Researcher: A leucine sits next to a glutamate on a helix of thiamine-phosphate synthase, offering a greasy patch with a charged edge. That enzyme is the target, and every mutation is in a 79-residue minibinder set against it.

The target sequence is MRGLYLITNDDPLEILLEKLDAALATGQVAILQYRRKKIAKSDQPAEVKQIKQLCEKYQTPFVINDDLELAAQFGLGVHLGQTDGEITDAKAQLVEGAIIGRTCANSLELAELAIAQGATYVAFGAIYATSTKPEAGNIGLETLKQASLQFKNVPICAIGGLTVENSQVVVDSGADLCAVISDILGRSVAEIPARVNAWANLFVNHS

The starting binder is SPEDERLLILITAYLRAQGYYRREIAQYQAELARLRAAGDPADADEMARIEREIAKDRRQLGKSIRQSDRLIVKLARSQ

Predicted starting complex, target first:
Amino acid sequence: MRGLYLITNDDPLEILLEKLDAALATGQVAILQYRRKKIAKSDQPAEVKQIKQLCEKYQTPFVINDDLELAAQFGLGVHLGQTDGEITDAKAQLVEGAIIGRTCANSLELAELAIAQGATYVAFGAIYATSTKPEAGNIGLETLKQASLQFKNVPICAIGGLTVENSQVVVDSGADLCAVISDILGRSVAEIPARVNAWANLFVNHS
Amino acid sequence: SPEDERLLILITAYLRAQGYYRREIAQYQAELARLRAAGDPADADEMARIEREIAKDRRQLGKSIRQSDRLIVKLARSQ
Repeated sequence: MRGLYLITNDDPLEILLEKLDAALATGQVAILQYRRKKIAKSDQPAEVKQIKQLCEKYQTPFVINDDLELAAQFGLGVHLGQTDGEITDAKAQLVEGAIIGRTCANSLELAELAIAQGATYVAFGAIYATSTKPEAGNIGLETLKQASLQFKNVPICAIGGLTVENSQVVVDSGADLCAVISDILGRSVAEIPARVNAWANLFVNHS
Repeated sequence: SPEDERLLILITAYLRAQGYYRREIAQYQAELARLRAAGDPADADEMARIEREIAKDRRQLGKSIRQSDRLIVKLARSQ
């Protein structure tokens, strides 16, 4: 699993679906995460049903952010932050082979634990500082380099402040996945396919 | 045995995670002590944030310790 990791934003669902259709139709989105901060939990299943159909149309892997019960309801994978529950619970509740991702902040130790517990991929960030999480700090590229040397059998995901313009060095440092929200979904529907293809080009010639 | 090897890998990973949490708590405690010594009222929100981060790390450390203890007992019983 390698390439652009797309994460949903807070656009109204109809607009979000148009943008996702444009992105996924390229065939260059490696995985999509459902993450909605402004939608009530009781309304999320209806959104997930529609987005799942879109992911099936384009054969794009699809995971739910933090909500293990919602992931289980739809037979999907899950992405877990450190306080979002246990990997062992996700393995017990989800279908065999479900994708289970773990955010590991700046810690190789937390990533090692997640892998030992059976995580499918581990994520490090924020790589670049953002105004939305000032205490996160810049993990820097050194952690990615060390992670890629130490953890050869799982994808390494980089998160936080990533754009096409700043991420060649992120991929060169050992990121297998680059997680992105606004660099794709902050654009118009017409602009999205070209931007997704620009992301795909960053991963060319890396083996 | 393969089960014993898996338990040892998990125990080791939990112990290393505990080291990470202890280091992070110590770094936060040092920063909190520095801010207390400075006595600037403008730091009150940052001090409160640091206290919440310490509390979060202490909870995670406690969970990690309980898991490694359970696995050590399980490994000892499997002989």

How do they meet?

Modeller: The structures and binding effects are all computed rather than measured, so they may be mistaken. The binder's first helix lies against that leucine, target Leu113, and its neighbours Glu109, Leu110, Glu112, Ala116 and Gln117. Its second helix reaches a target loop at Thr83.

Researcher: Take Tyr21 to Phe, Arg49 to Glu and Lys56 to Phe. Tyr21 hydrogen-bonds to target Gln82 and rests on target Leu110, Lys56 lies against target Thr83, and Arg49 has no steady partner. How would you characterise the outcome?

Modeller: Predicted binding is impaired, so the starting design stays. The mutant cannot be placed reliably on the target. Phe lacks the hydroxyl for the bond to target Gln82, which may matter, but the three mutations cannot be separated.

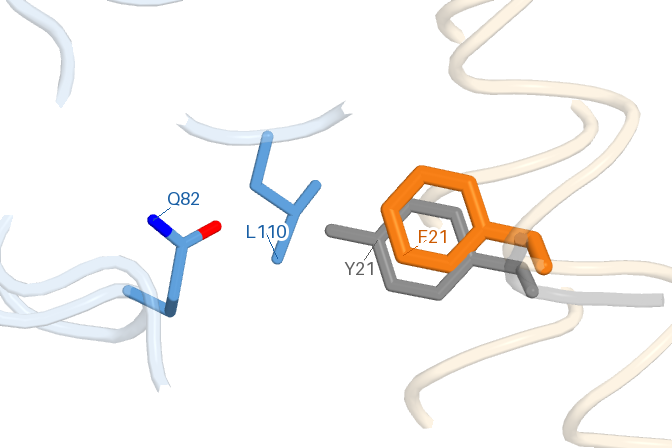
Binder Tyr21 to Phe near target Gln82 and Leu110, with the old side chain gray, the new one orange and target residues blue. Throughout, dashed lines are the polar contacts of just the one model drawn; the text follows the consensus of the predictions, so the two can differ.

Researcher: Ala17 only grazes target Glu109, Leu110 and Leu113. Does Ala17 to Val make a stronger or weaker binder?

Modeller: Stronger, by prediction, and it becomes the running best. Val17 packs against all three, its two extra methyl groups probably filling space that alanine leaves empty. That apparently outweighs losing binder Leu10's contact with target Gln117 and binder Tyr21's bond to target Gln82.

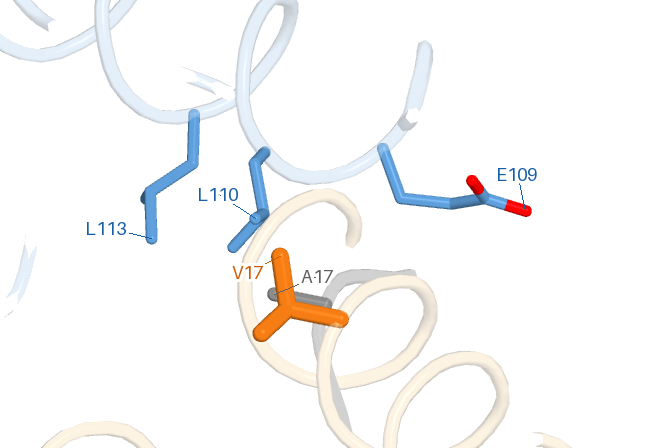
Binder Ala17 to Val among target Glu109, Leu110 and Leu113.

Researcher: Arg16 touches target Glu109 and forms a salt bridge with target Glu112. Tyr20 covers target Ser107, Glu109 and Leu110, and Arg23 pairs with target Glu109. How do Arg16 to Ala, Tyr20 to Arg and Arg23 to Asp look together?

Modeller: Poor; modelled binding deteriorates. The binder sits differently, and none of the three keeps a steady contact. Removing both salt bridges and putting an acid near target Glu109 plausibly spoils the charge match, and the aromatic ring goes too.

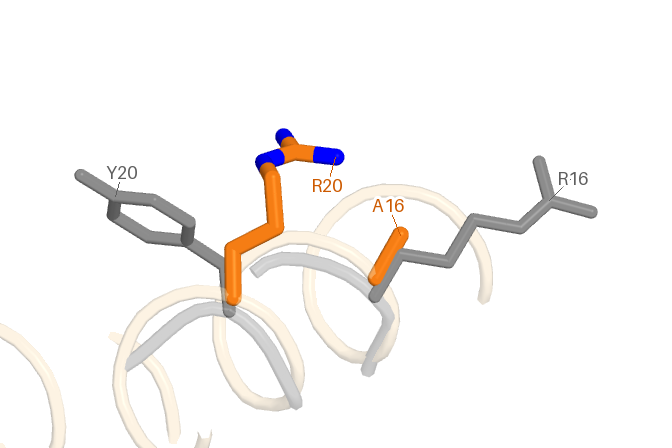
Binder Tyr20 to Arg and Arg16 to Ala, with the two binders superimposed.

Researcher: Ala13 touches target Leu113, Tyr21 touches target Leu110, and Arg49 now hydrogen-bonds to target Thr132. Would a mutant with Ala13 to Val, Tyr21 to Met and Arg49 to Lys outcompete the running best?

Modeller: No, it is expected to lose. The pose changes and all three positions disengage. Valine's branching near the backbone, methionine's lack of a ring or lysine's shorter reach could each contribute.

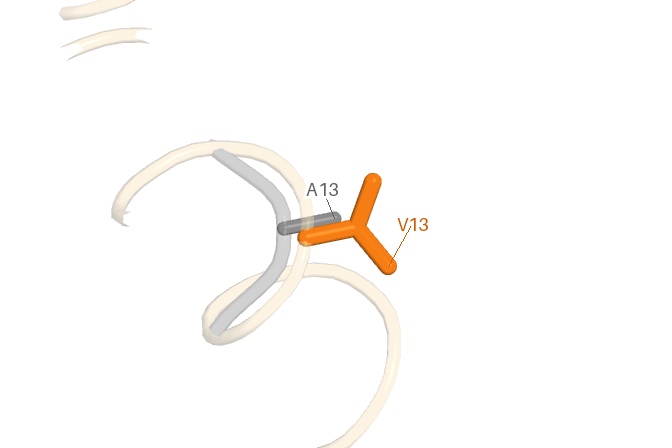
Binder Ala13 to Val, with the two binders overlaid.

Researcher: Consider Arg16 to Leu, Tyr20 to Lys and Lys63 to Tyr. The first two old residues sit around target Glu109, while Lys63 forms a salt bridge with target Glu86. Tighter or looser?

Modeller: Looser, in the prediction. The binder shifts, leaving the new residues without stable partners. Two charge pairs and a broad packing surface disappear at once, a likely burden that cannot be assigned to one mutation.

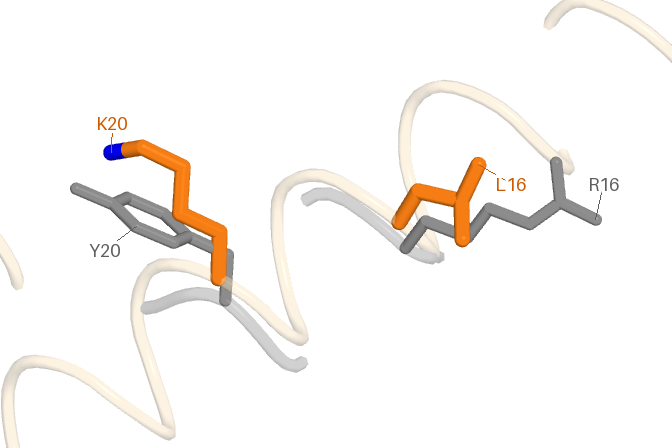
Binder Tyr20 to Lys and Arg16 to Leu, with the two binders superimposed.

Researcher: Arg6 has no lasting contact with the target. Is Arg6 to Tyr an improvement?

Modeller: No, it is a predicted step backward, and the running best still carries only Val17. Tyr6 does gain a hydrogen bond to the backbone of target Ala116, so the contacts do not explain the result.

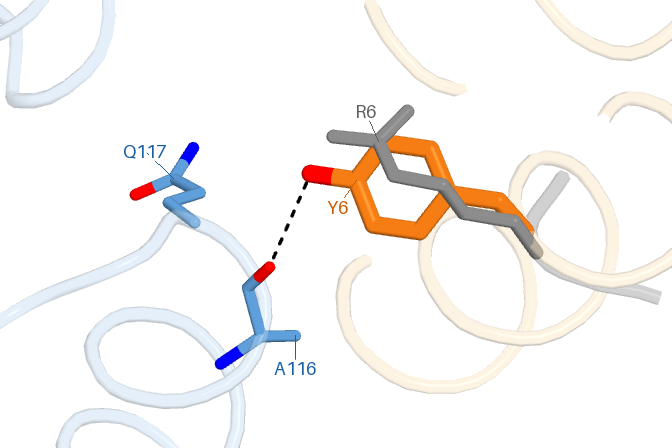
Binder Arg6 to Tyr beside target Ala116 and Gln117.

Researcher: Tyr20 lies over target Ser107, Glu109 and Leu110, Arg23 pairs with target Glu109, and Arg49 bonds to target Thr132. What comes of Tyr20 to Phe, Arg23 to Met and Arg49 to Asp?

Modeller: Computed binding is impaired. Phe20 keeps the same packing partners, but Met23 and Asp49 hold nothing steadily. That points toward the lost arginine contacts, though a role for the tyrosine hydroxyl cannot be excluded.

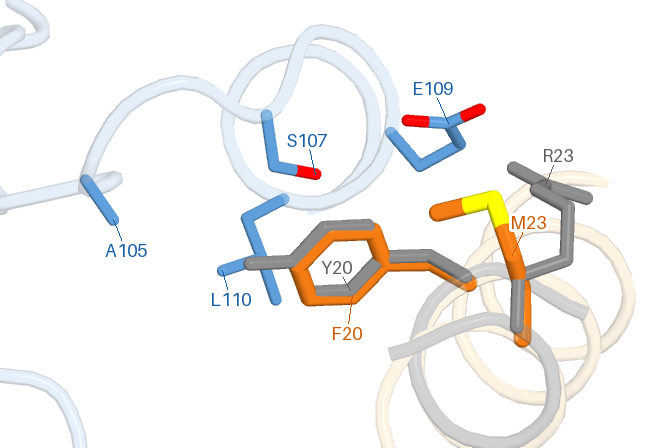
Binder Tyr20 to Phe and Arg23 to Met near target Ala105, Ser107, Glu109 and Leu110.

Researcher: What about Tyr20 to Arg alone, replacing the ring on that same patch? Stronger or weaker than the running best?

Modeller: Far weaker, as modelled, with no dependable bound arrangement. Arginine might seem suited to target Glu109, but this position probably needs a flat ring to cover target Leu110 and the glutamate's hydrocarbon stem. A flexible, charged chain appears to be a poor substitute.

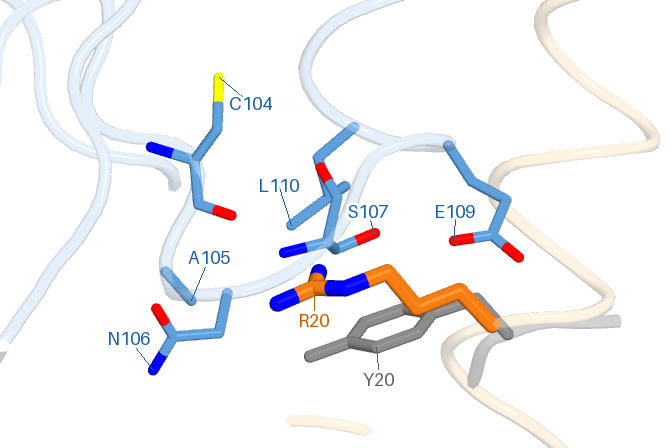
Binder Tyr20 to Arg, overlaid on the earlier pose near target Ser107, Glu109 and Leu110.

Researcher: Ala13 rests against target Leu113. How does Ala13 to Leu look for binding?

Modeller: Promising: predicted binding improves, and Leu13 joins Val17 in the running best. It reaches target Glu112 as well as Leu113, probably burying more surface. Binder Arg6 also gains a bond to the backbone of target Ala116, while binder Leu10 stops packing there. Leucine is longer than valine and better suited to a helix, though the earlier Val13 came with other mutations.

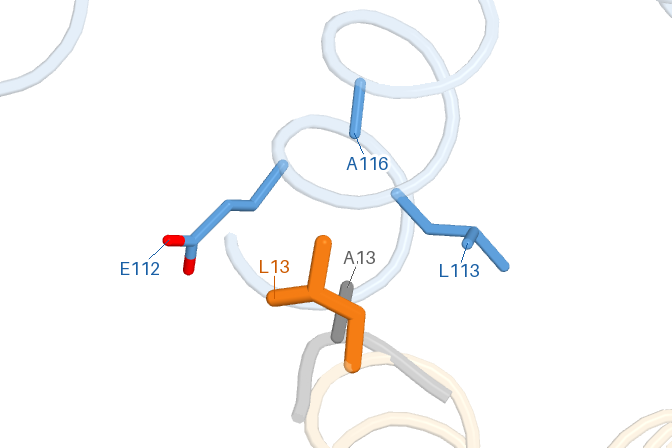
Binder Ala13 to Leu beside target Glu112, Leu113 and Ala116.

Researcher: Arg6 now has that backbone bond, Tyr21 touches target Leu110, and Lys63 pairs with target Glu86. Would Arg6 to Tyr, Tyr21 to Ile and Lys63 to Trp together outcompete the running best?

Modeller: No, that mutant is predicted to lose by a wide margin, and no trustworthy pose emerges. Tryptophan cannot supply the charge for target Glu86, and isoleucine may fit target Leu110 less well than a ring. Their separate costs are unknown.

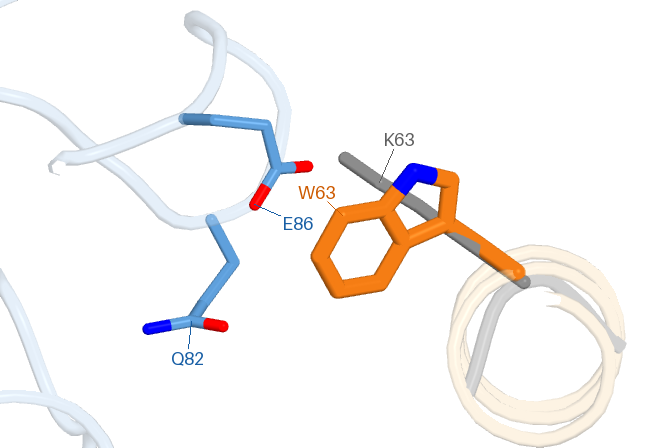
Binder Lys63 to Trp, overlaid on the earlier pose near target Gln82 and Glu86.

Researcher: Arg58 has no steady partner on the target. Is the Arg58 to Lys mutant tighter or looser?

Modeller: Neither; predicted affinity about matches the running best, so Arg58 stays. Lysine makes no regular contact either and keeps the charge, which probably explains the indifference.

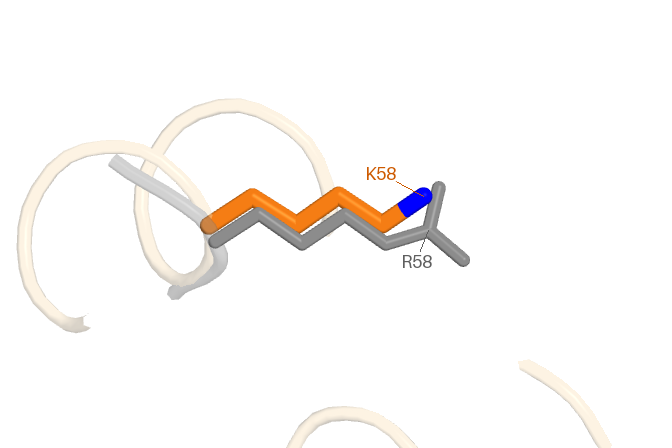
Binder Arg58 to Lys, with no target residue close enough to draw.

Researcher: Take Arg6 to Tyr, Leu8 to Thr and Glu46 to Arg. Arg6 bonds to the backbone of target Ala116, and the other two make no steady contact. Is that an improvement?

Modeller: Yes, a predicted improvement, and all three are carried forward. Tyr6 keeps the backbone bond, Thr8 stays out of the interface, and Arg46 brushes target Ser131 and Pro134. The longer, positive side chain may suit that loop, but such light contact explains little. Tyr6 alone was unfavorable in an earlier background, so the credit belongs to the combination.

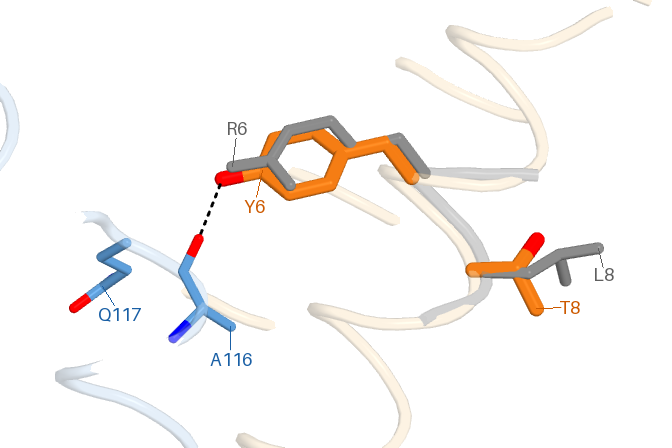
Binder Arg6 to Tyr and Leu8 to Thr, with target Ala116 and Gln117.

Researcher: Tyr14 lies on target Leu113 and hydrogen-bonds to target Gln117. Val17 nestles among target Glu109, Leu110 and Leu113, and Gln60 skims target Gln82 and Thr83. Characterise Tyr14 to Leu, Val17 to Ile and Gln60 to Asn.

Modeller: Severely impaired binding is predicted, and the binder's placement becomes uncertain. Leu14 cannot make the side-chain hydrogen bond, and Ile17 may overfill the space that suits valine. Neither explanation is isolated here.

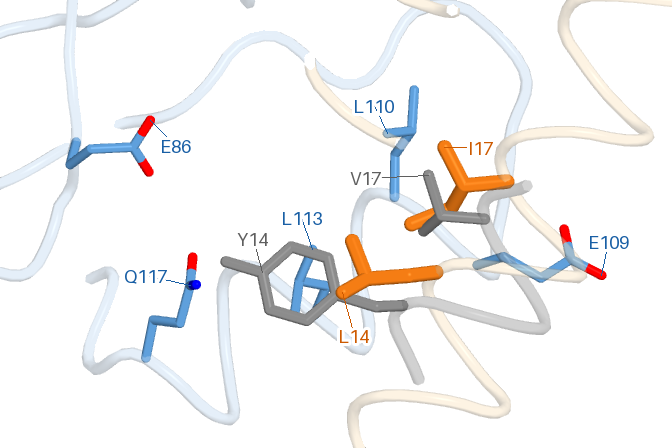
Binder Val17 to Ile and Tyr14 to Leu, with target Glu86, Glu109, Leu110, Leu113 and Gln117.

Researcher: Lys56 no longer has a steady target contact in the running best. Does Lys56 to Tyr bind more strongly or more weakly?

Modeller: Much more weakly, according to the prediction. Tyr56 finds no partner, and binder Lys63 loses its salt bridge with target Glu86. The effect is probably indirect, with the added bulk or lost charge changing how the second helix sits.

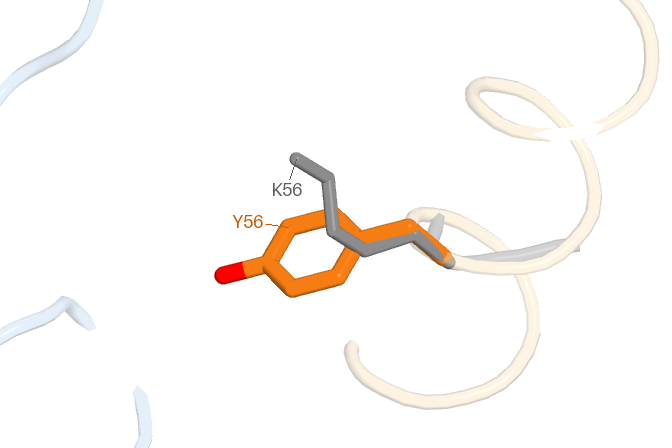
Binder Lys56 to Tyr, with the two binders overlaid.

Researcher: Arg16 pairs with target Glu112, Arg46 brushes target Ser131 and Pro134, and Gln60 skims target Gln82 and Thr83. How do Arg16 to Pro, Arg46 to Tyr and Gln60 to Arg look?

Modeller: Very poor; computed binding deteriorates sharply. Yet contacts form: Pro16 with target Glu109, Tyr46 with target Thr132, and Arg60 with target Gln82, to which binder Tyr21 also bonds again. They apparently cannot offset the damage, plausibly from the lost salt bridge and a proline interrupting the helix's backbone hydrogen bonds.

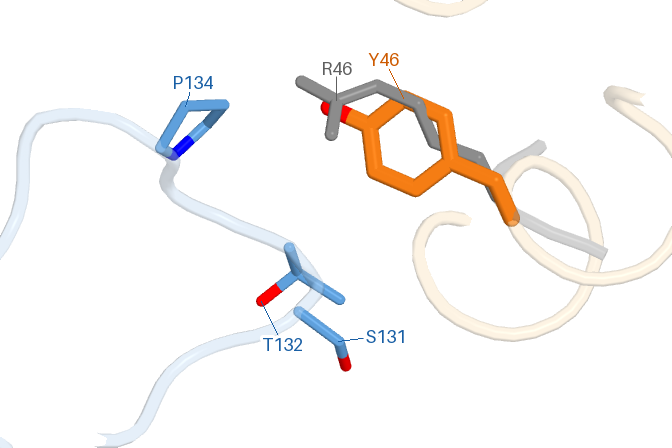
Binder Arg46 to Tyr near target Ser131, Thr132 and Pro134.

Researcher: Met47 does not steadily touch the target. Would Met47 to Ile outcompete the running best?

Modeller: Plausibly not; they are modelled as evenly matched, and Met47 stays. Ile47 also lacks a target partner, so exchanging these hydrophobic side chains seems to matter little.

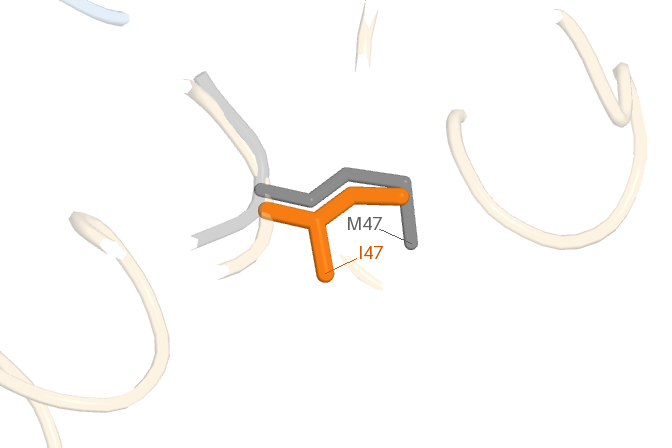
Binder Met47 to Ile, with no target residue near enough to show.

Researcher: Leu10 now only grazes target Leu113, Ala116 and Gln117. Is Leu10 to Met tighter or looser?

Modeller: Neither; expected affinity is about the same, so Leu10 remains. Met10 settles against target Ala116, but binder Tyr6 loses its bond to that residue's backbone. The gain and loss may cancel.

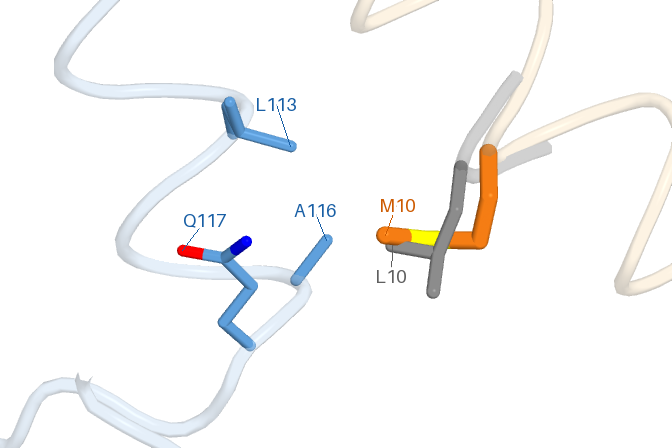
Binder Leu10 to Met beside target Leu113, Ala116 and Gln117.

Researcher: Which design is best overall?

Modeller: The one carrying Arg6 to Tyr, Leu8 to Thr, Ala13 to Leu, Ala17 to Val and Glu46 to Arg. It is predicted to bind far better than the start, with a confidently modelled interface.

Its sequence is SPEDEYLTILITLYLRVQGYYRREIAQYQAELARLRAAGDPADADRMARIEREIAKDRRQLGKSIRQSDRLIVKLARSQ

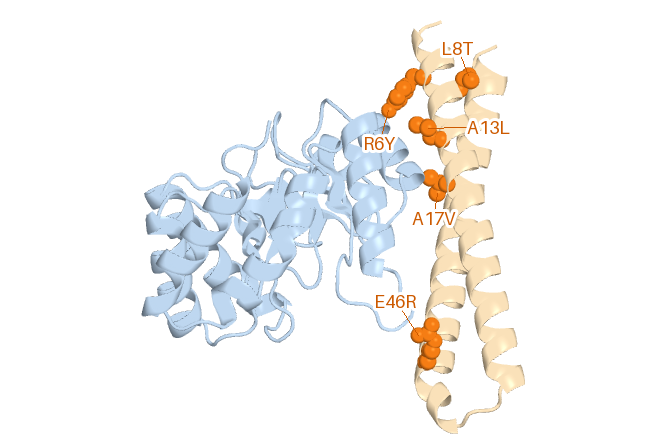
The final complex, with the target pale blue, the binder pale orange and side chains that differ from the start as orange spheres.

Researcher: So what does this target want from a binder?

Modeller: The predictions favor a helix with a hydrophobic centre over target Leu110 and Leu113. Binder Leu13 and Val17 have the clearest support, since each improves on alanine as a single mutation. Aromatic residues surround them: binder Tyr14 on target Leu113 with a bond to target Gln117, binder Tyr20 on target Ser107 and Glu109, and binder Tyr21 on target Leu110.

Around that centre they favor complementary charges, with binder Arg16, Arg23 and Lys63 meeting target Glu112, Glu109 and Glu86 respectively. In the final model, binder Glu24 pairs with target Lys133 and binder Tyr28 lies against it, though no mutant probes either. Binder Tyr6 bonds to the backbone of target Ala116, and binder Arg49 to target Ser131.

On the binder, the predictions argue most directly against arginine at position 20 and tyrosine at 56. Combined mutants also caution against removing the salt bridges, replacing Tyr14 or Tyr21, or putting proline in the contact helix. They favor filling small gaps while keeping the surrounding rings and charge pairs in place.